Designing a minibinder for a bacterial peroxiredoxin

The target is thioredoxin-dependent peroxiredoxin from a Chitinophagaceae bacterium.

Target sequence: MLEAGDKVPMFKGIDQNGNVFDYRDHKQKKIIIFFFPKSMTPTCTTQACNLRDNYKELHKRGFTLIGISPDGSELQQKFIKTYKLPYTLISDSDAKIMNRFGVWGEKQLYGRKYEGVHRTTFVIEGRKIMHVFKRPRNKMHSEEIMAVIDNRS

Starting binder: GEEEEEEMEQEAMEEMEELWILMERGSESKEDVKKLFAKLKEKVKDVSDPEVKMLIDSLDEKVLEILEKN

Predicted starting complex, target first:
């Protein structure tokens, strides 16, 4: 998994509208990337809606928000429309982006091993990872993010 | 405390969602899905959060649907 101090790898993906998102066009910006397992589930919805409800405060701090999941763009578009999410979702159905960030890997459920998405959030400034949330608090995620942002420099 | 309860509830919800994802992949045997779901129900039997209880009920129905497809 990428850590604080690492450079963000170059990547491309398809957004919820079927358009190409190319990180090269955003590498100088302040970005929060959150990786989540599946659109429309209760836990992912709690996280996404918390971020939606505080998006204005994150934007005032200069940050844009990008969600990445293995869902197809149709399910992600449904997620955005249902919950009025004001940010971009990127479809990573082949896990290429998630593998580059190291958030796709071994998981366990009661001793059953499988591969999947580790719910992880990266706070990024100018292509550098400034902080990693390996266990985001879904009900308070924007609050913990803003605490880190406000404590920097 | 409240933070510990919130963390436990989120963990339980995430584990149930992971079971949901595994069922949709169809990579687990029907017997193993039933065993995992039984363990999840046991772990959360005393959790009072209404959302946890609603998800358990939804998973009961979903387990039957997915196992019949596979």
């Amino acid at each position: 998994m990428l850590e604080a101090g690492d450079k963000v790898p170059m990547f491309k993906g398809i957004d919820q509208n079927g358009n190409v998102f190319d990180y090269r066009d955003h590498k100088q910006k302040k970005i929060i990337i959150f990786f989540f397992p599946k659109s429309m589930t209760p836990t992912c919805t709690t996280q996404a809606c918390n971020l939606r409800d505080n998006y204005k405060e994150l934007h005032k701090r200069g940050f844009t928000l990008i969600g990445i999941s293995p869902d197809g763009s149709e399910l992600q578009q449904k997620f955005i429309k249902t919950y009025k999410l004001p940010y971009t979702l990127i479809s990573d159905s082949d896990a290429k982006i998630m593998n580059r960030f190291g958030v796709w890997g071994e998981k366990q459920l009661y001793g059953r091993k499988y591969e999947g998405v580790h719910r992880t959030t990266f706070v990024i400034e100018g292509r550098k990872i400034m902080h990693v949330f390996k266990r985001p608090r879904n009900k308070m995620h924007s609050e913990e993010i803003m605490a880190v942002i406000d404590n920097r420099s | 405390g409240e933070e510990e309860e919130e963390e436990m509830e989120q963990e339980a919800m995430e584990e149930m969602e992971e079971l949901w994802i595994l069922m949709e992949r169809g990579s687990e045997s029907k017997e193993d899905v039933k065993k995992l779901f039984a363990k999840l129900k046991e772990k959360v039997k005393d959790v009072s959060d209404p959302e946890v209880k609603m998800l358990i009920d939804s998973l009961d129905e979903k387990v039957l649907e997915i196992l019949e497809k596979n």

Nothing here is measured in an assay: every structure and every effect on binding is a model's prediction.

1. With the starting binder as the reference, what does E14K+L40N do? Result: a large predicted loss. In the reference, binder Glu14 in helix 1 rests on target Thr43 and forms a salt bridge with target Arg119, while binder Leu40 in helix 2 meets target Tyr110. The variant cannot be placed reliably on the target, so repulsion between the new lysine and that arginine is only an inference.

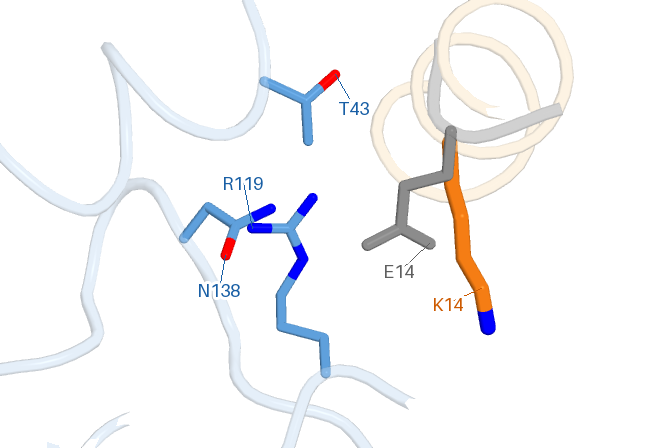
E14K beside target Thr43, Arg119 and Asn138, with the old side chain gray, the new one orange and target residues blue. Each close-up shows one of several predicted models, with close polar atoms joined by dashes; the text counts only contacts that most of the models share.

2. How does helix 1 respond to L19I+L22P? Result: the variant greatly underperforms in silico. Binder Leu19 and Leu22 normally lie against target Leu109 and Tyr114, respectively. No dependable complex emerges, perhaps because proline, which lacks a backbone amide hydrogen, disrupts the helix presenting these side chains.

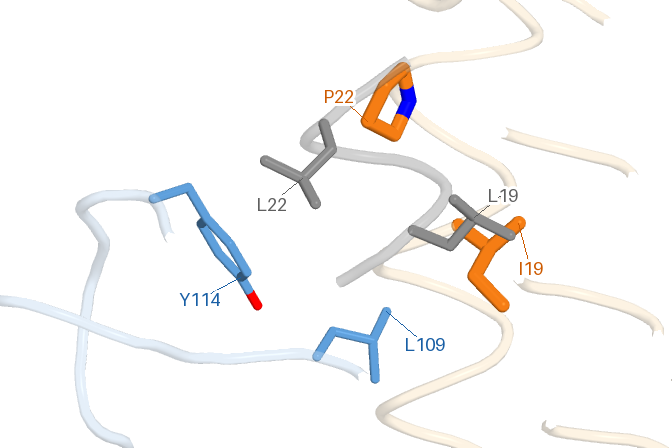
L19I+L22P with target Leu109 and Tyr114.

3. What would you expect from E14R+E24P, in the same helix? Result: the pair is predicted to destabilize the complex severely. It removes the acids that pair with target Arg119 and Lys38, and the binder's placement becomes uncertain. Charge reversal, a helix-breaking proline or both could be responsible.

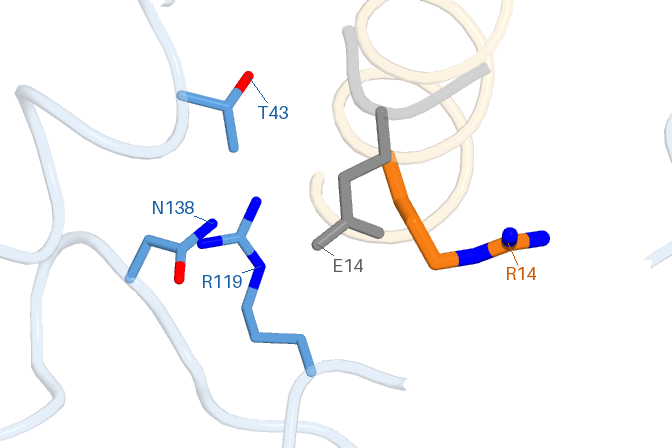
E14R with target Thr43, Arg119 and Asn138.

4. What about I21V+L36N, in helices 1 and 2? Result: a predicted loss. Binder Val21 still touches target Lys38. Binder Leu36, however, spans target Leu109, Tyr110 and Arg112, whereas polar Asn36 reaches only the tyrosine, which binder Leu40 now leaves. Reduced nonpolar packing may outweigh a new hydrogen bond from binder Glu17 to the backbone of target Cys44.

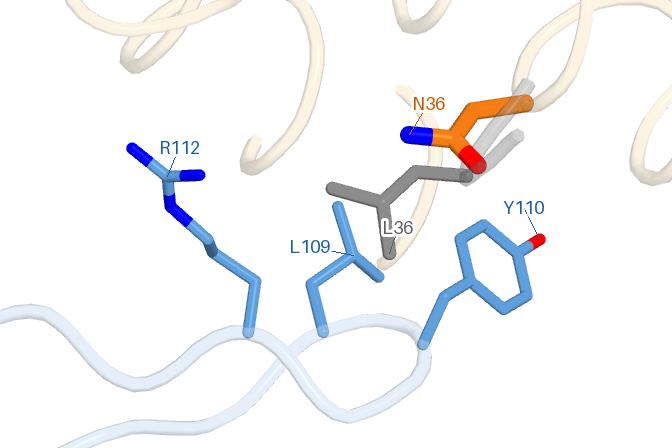
L36N with target Leu109, Tyr110 and Arg112.

5. How does E6G+L40V compare with the reference? Result: essentially no predicted change. Glycine gives up the salt bridge from binder Glu6, early in helix 1, to target Arg137, and the shorter valine only grazes target Tyr110. Either these contacts matter little, or new packing of binder Met13 on target Thr43 and binder Glu15 on target Tyr110 compensates.

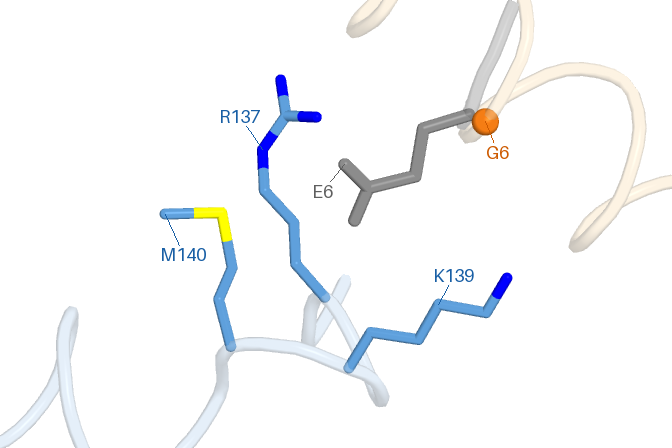
E6G with target Arg137, Lys139 and Met140.

6. What follows from E9D+E18V+L36K? Result: the variant underperforms in silico by a wide margin. Binder position 9 has no lasting contact before or after. Binder Val18 lies against target Leu109 and Tyr114 but loses glutamate's salt bridge to target Lys107 and hydrogen bond to the tyrosine. Binder Lys36 trades leucine's packing for a positive charge near target Arg112. Both changes plausibly hurt on this basic surface.

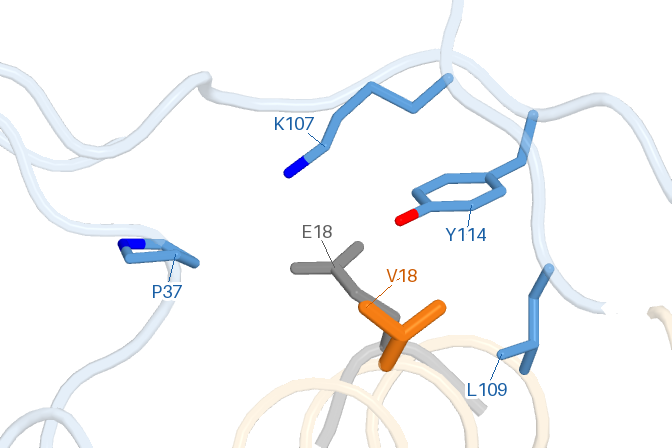
E18V with target Pro37, Lys107, Leu109 and Tyr114.

7. What happens when L19V+E24D shortens side chains along helix 1? Result: the variant roughly matches the reference in silico. Binder Asp24 keeps the salt bridge to target Lys38, suggesting that either acid can reach. Binder Val19 only brushes target Leu109, and binder Leu36 loses touch with it, at no evident net cost.

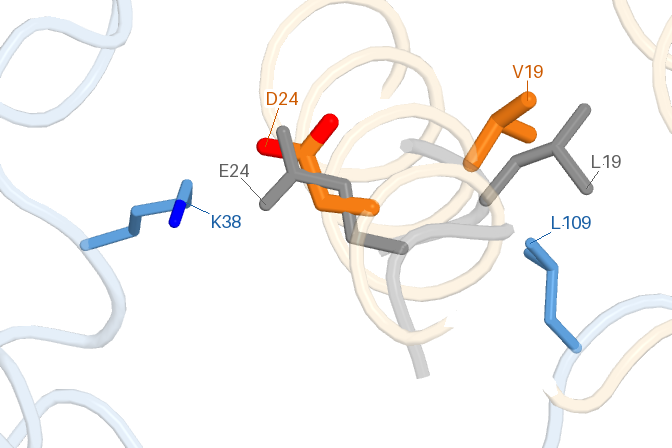
L19V+E24D with target Lys38 and Leu109.

8. Where does E14K+L22V land? Result: a large predicted loss. The edits replace the binder's partners for target Arg119 and Tyr114, and the modelled arrangement is too uncertain to reveal new contacts. A positive residue at binder position 14 is again suspect, though it is not tested alone.

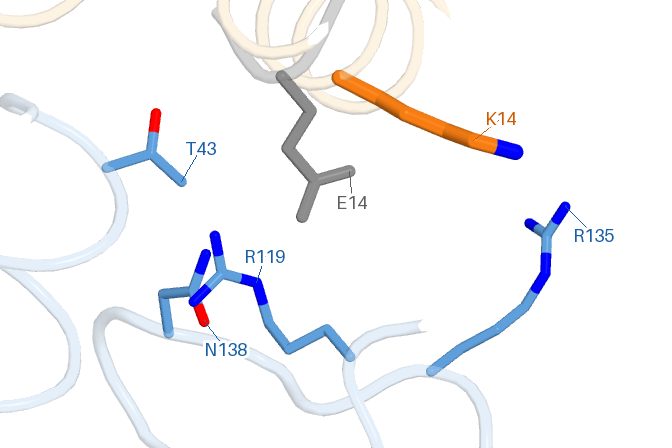
E14K with target Thr43, Arg119, Arg135 and Asn138.

9. And E14S+L22F, at the same positions? Result: this too is predicted to destabilize the complex greatly, leaving no trustworthy binding geometry. Serine cannot form a salt bridge with target Arg119, and phenylalanine might crowd target Tyr114. An added positive side chain cannot be the explanation here.

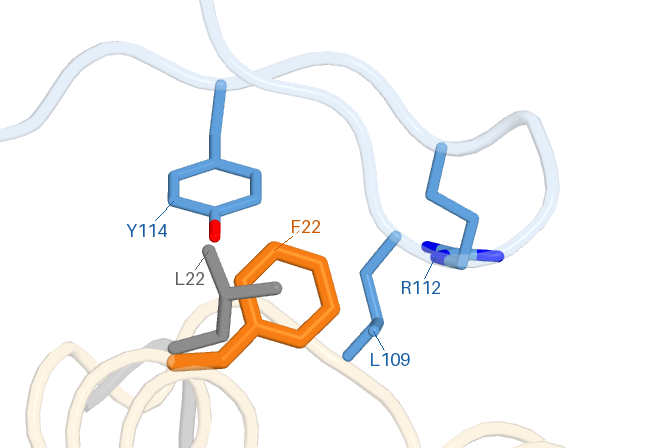
L22F with target Leu109, Arg112 and Tyr114.

10. What does E24L+R25N do toward the end of helix 1? Result: the variant underperforms in silico. Binder Leu24 scarcely reaches target Lys38 and has no charge to pair with it. Binder Asn25 loses the hydrogen bond that the longer arginine makes to the backbone of target Glu115. At least one of these polar links seems useful.

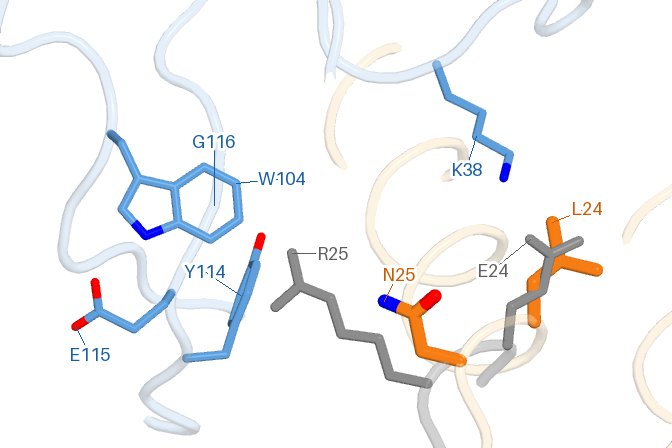
E24L+R25N with target Lys38, Trp104, Tyr114 and Glu115.

11. How would you rate E7N+E14P+E18D, all in helix 1? Result: a large predicted loss. Binder Glu7 only skims target Arg135, but binder Glu14 and Glu18 pair with target Arg119 and Lys107. The variant finds no reliable orientation. A mid-helix proline is a likely cause, although the edits cannot be judged separately.

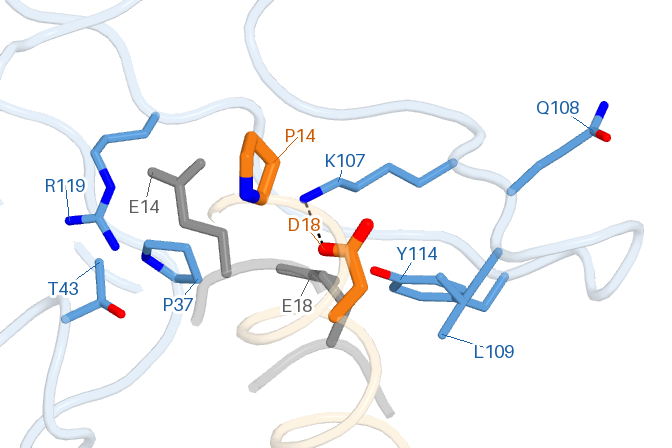
E14P+E18D with target Thr43, Lys107, Tyr114 and Arg119.

12. What comes of E14N+K43H, in helices 1 and 2? Result: little predicted change, so the starting binder remains the reference. Binder Asn14 loses the salt bridge to target Arg119, while binder His43 settles against target Tyr110, which lysine hardly touches. Binder Glu9 also gains a salt bridge to target Lys139. The acid at binder position 14 is therefore replaceable here, possibly because other contacts compensate.

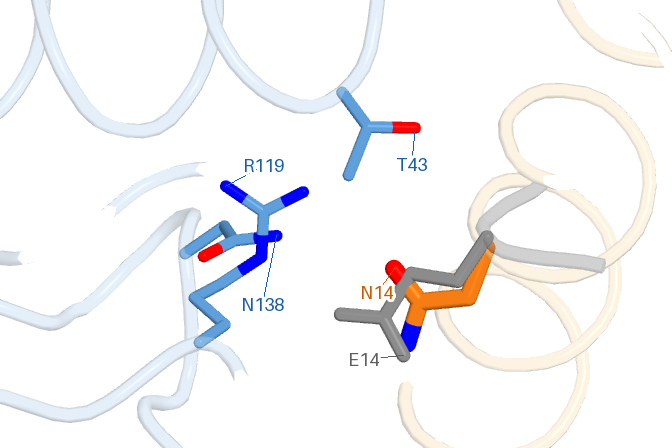
E14N with target Thr43, Arg119 and Asn138.

13. How does E15R+L19F fare in helix 1? Result: it outperforms the reference in silico and takes its place. Binder Arg15 gives up glutamate's hydrogen bond to target Tyr110 but lies along both that ring and target Leu109. Binder Phe19 keeps the contact with this leucine, binder Leu22 joins in, and binder Glu9 pairs with target Lys139. Fuller coverage of the nonpolar patch may explain the gain, which belongs to the edits jointly.

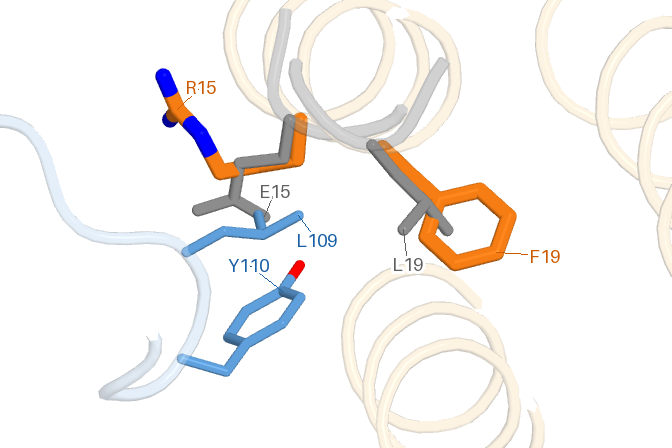
E15R+L19F with target Leu109 and Tyr110.

14. What does E18D+E28D+L55Y do across helix 1, a loop and helix 3? Result: a predicted gain, and all three edits enter the reference. Binder Asp18 keeps the salt bridge to target Lys107 and restores a hydrogen bond to target Tyr114 that the previous reference lacks. Binder Asp28 loses its packing on target Arg112 but keeps the salt bridge, while binder Leu22, Ser27 and Leu36 gain contact with that arginine. Binder Tyr55 rests on target Pro42, which leucine hardly reaches. Aromatic rings often pack well on proline, but no single edit can be credited.

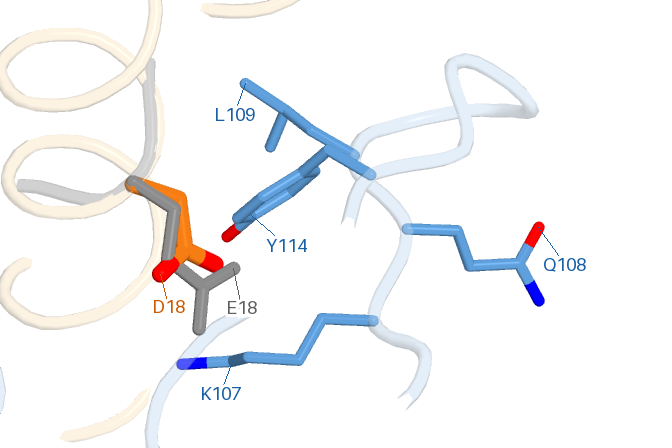
E18D with target Lys107, Gln108, Leu109 and Tyr114.

15. What is your guess for Q10V+D28E+K39L? Result: the set is predicted to destabilize the complex. Binder Gln10 in helix 1 hydrogen-bonds to the backbone of target Pro136 and Asn138, which valine's side chain cannot do. Binder Glu28 still pairs with target Arg112, and binder Leu39 still meets target Tyr110. Losing the glutamine is thus a plausible cause, although binder Glu9, Leu22 and Ser27 also lose contacts.

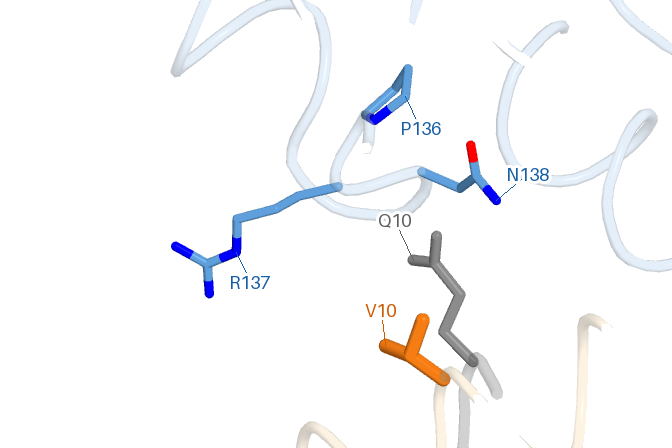
Q10V with target Pro136, Arg137 and Asn138.

16. How about M13L+K39Q, in helices 1 and 2? Result: about even in silico, and the reference stays. Branched binder Leu13 makes only glancing contact with target Pro42 and Thr43, where methionine fits more closely, but binder Glu17 gains a hydrogen bond to that threonine. Binder Gln39 stays against target Tyr110, so this contact appears not to need a charge.

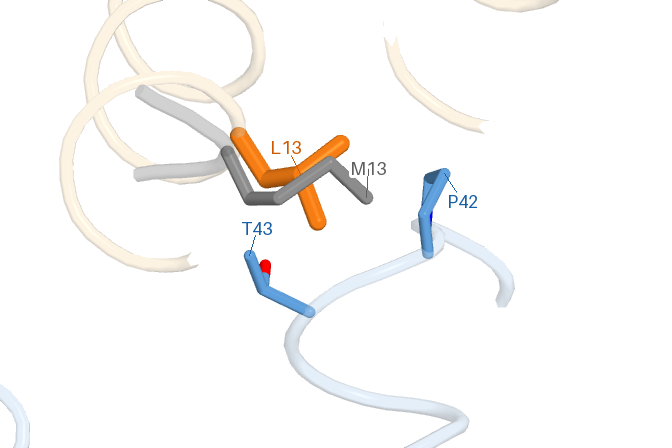
M13L with target Pro42 and Thr43.

17. What do we get from D49A+S58K, in a loop and helix 3? Result: the pair is predicted to stabilize the complex and is carried forward. Binder Ala49 gives up a faint contact with target Lys139, while binder Lys58 reaches target Pro42 as serine does not, presumably with its long hydrocarbon stem. Target Thr43 also gains packing from binder Met13 and a hydrogen bond from binder Tyr55. A closer fit around this target helix may account for the gain.

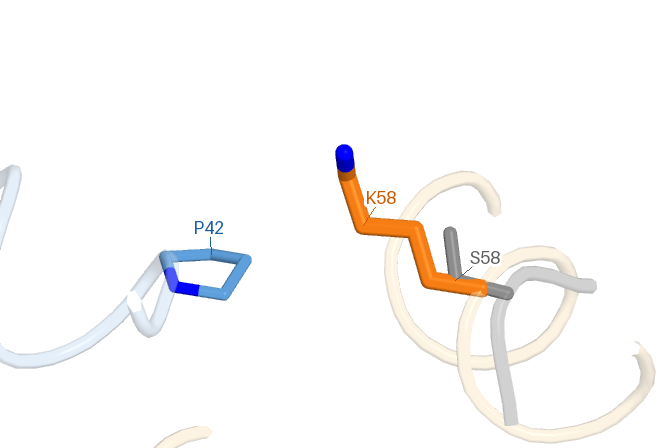
S58K with target Pro42.

18. What is the effect of K34R+K39Q+V47M, in helix 2 and the following loop? Result: a large predicted loss. Binder positions 34 and 47 make no lasting target contact before or after. Binder Gln39 leaves target Tyr110, although the same edit keeps that contact in variant 16. Farther away, binder Met13 and Glu17 lose hydrogen bonds to target Thr43 and Cys44, hinting at a shifted fit. Contacts at the edited positions do not explain so large a drop.

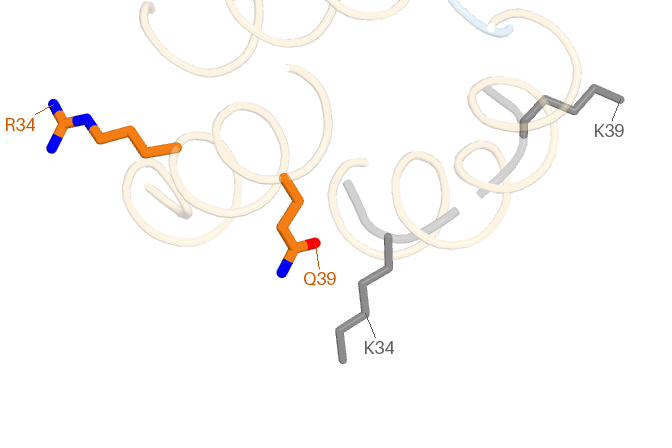
K34R+K39Q, with the old binder laid onto the new pose and no target residue near enough to draw.

19. What does E11P+L36G bring to helices 1 and 2? Result: the variant underperforms in silico. Proline removes binder Glu11's salt bridge to target Arg135, and glycine removes the side chain lying across target Leu109, Tyr110 and Arg112. Both replacements also tend to weaken helices, so lost contacts and a less stable fold may each contribute.

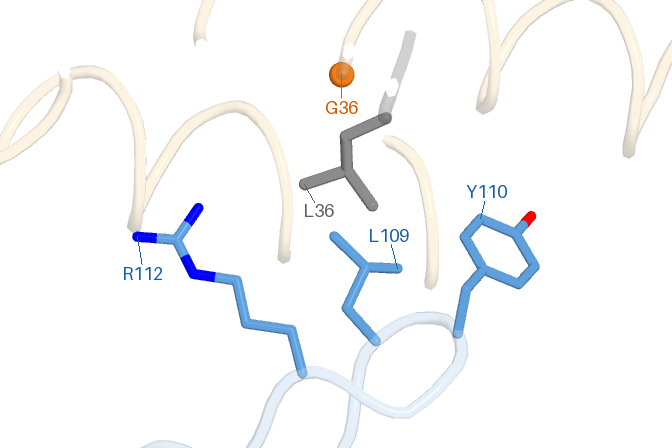
L36G with target Leu109, Tyr110 and Arg112.

The best design is variant 17, which carries E15R+E18D+L19F+E28D+D49A+L55Y+S58K and greatly outperforms the starting binder in silico, with a confidently predicted interface.

Final binder: GEEEEEEMEQEAMERMEDFWILMERGSDSKEDVKKLFAKLKEKVKDVSAPEVKMYIDKLDEKVLEILEKN

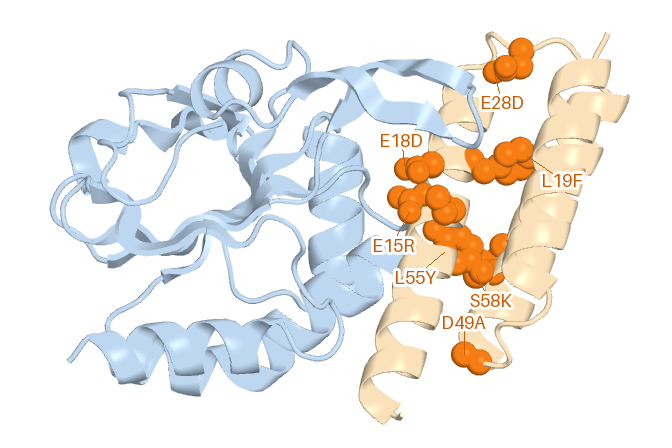
The final complex, with the target pale blue, the binder pale orange and side chains that differ from the start as orange spheres.

What, then, does this target want from a binder? The predictions favor acids facing its basic residues: binder Glu14 and Glu17 at target Arg119, binder Asp18 at target Lys107, binder Glu24 or Asp24 at target Lys38, and binder Asp28 at target Arg112. They also favor keeping long polar side chains, binder Gln10 and Arg25, that reach the target's backbone. Not every salt bridge is needed, since variants with glycine at binder position 6 or asparagine at 14 hold level.

The favored designs also cover two patches with sizeable side chains. Binder Arg15, Phe19, Leu22 and Leu36 lie over the surface formed by target Leu109, Tyr110, Arg112 and Tyr114, while binder Met13, Trp20, Tyr55 and Lys58 surround target Pro42. Aromatic rings, aliphatic groups and the stems of long charged residues all serve here.

The predictions disfavor proline within binder helix 1, a positive charge at position 14, nonpolar replacements at 10, 18 or 24, and glycine or a polar or positive residue at 36. Because every variant combines edits, each of these preferences remains an inference.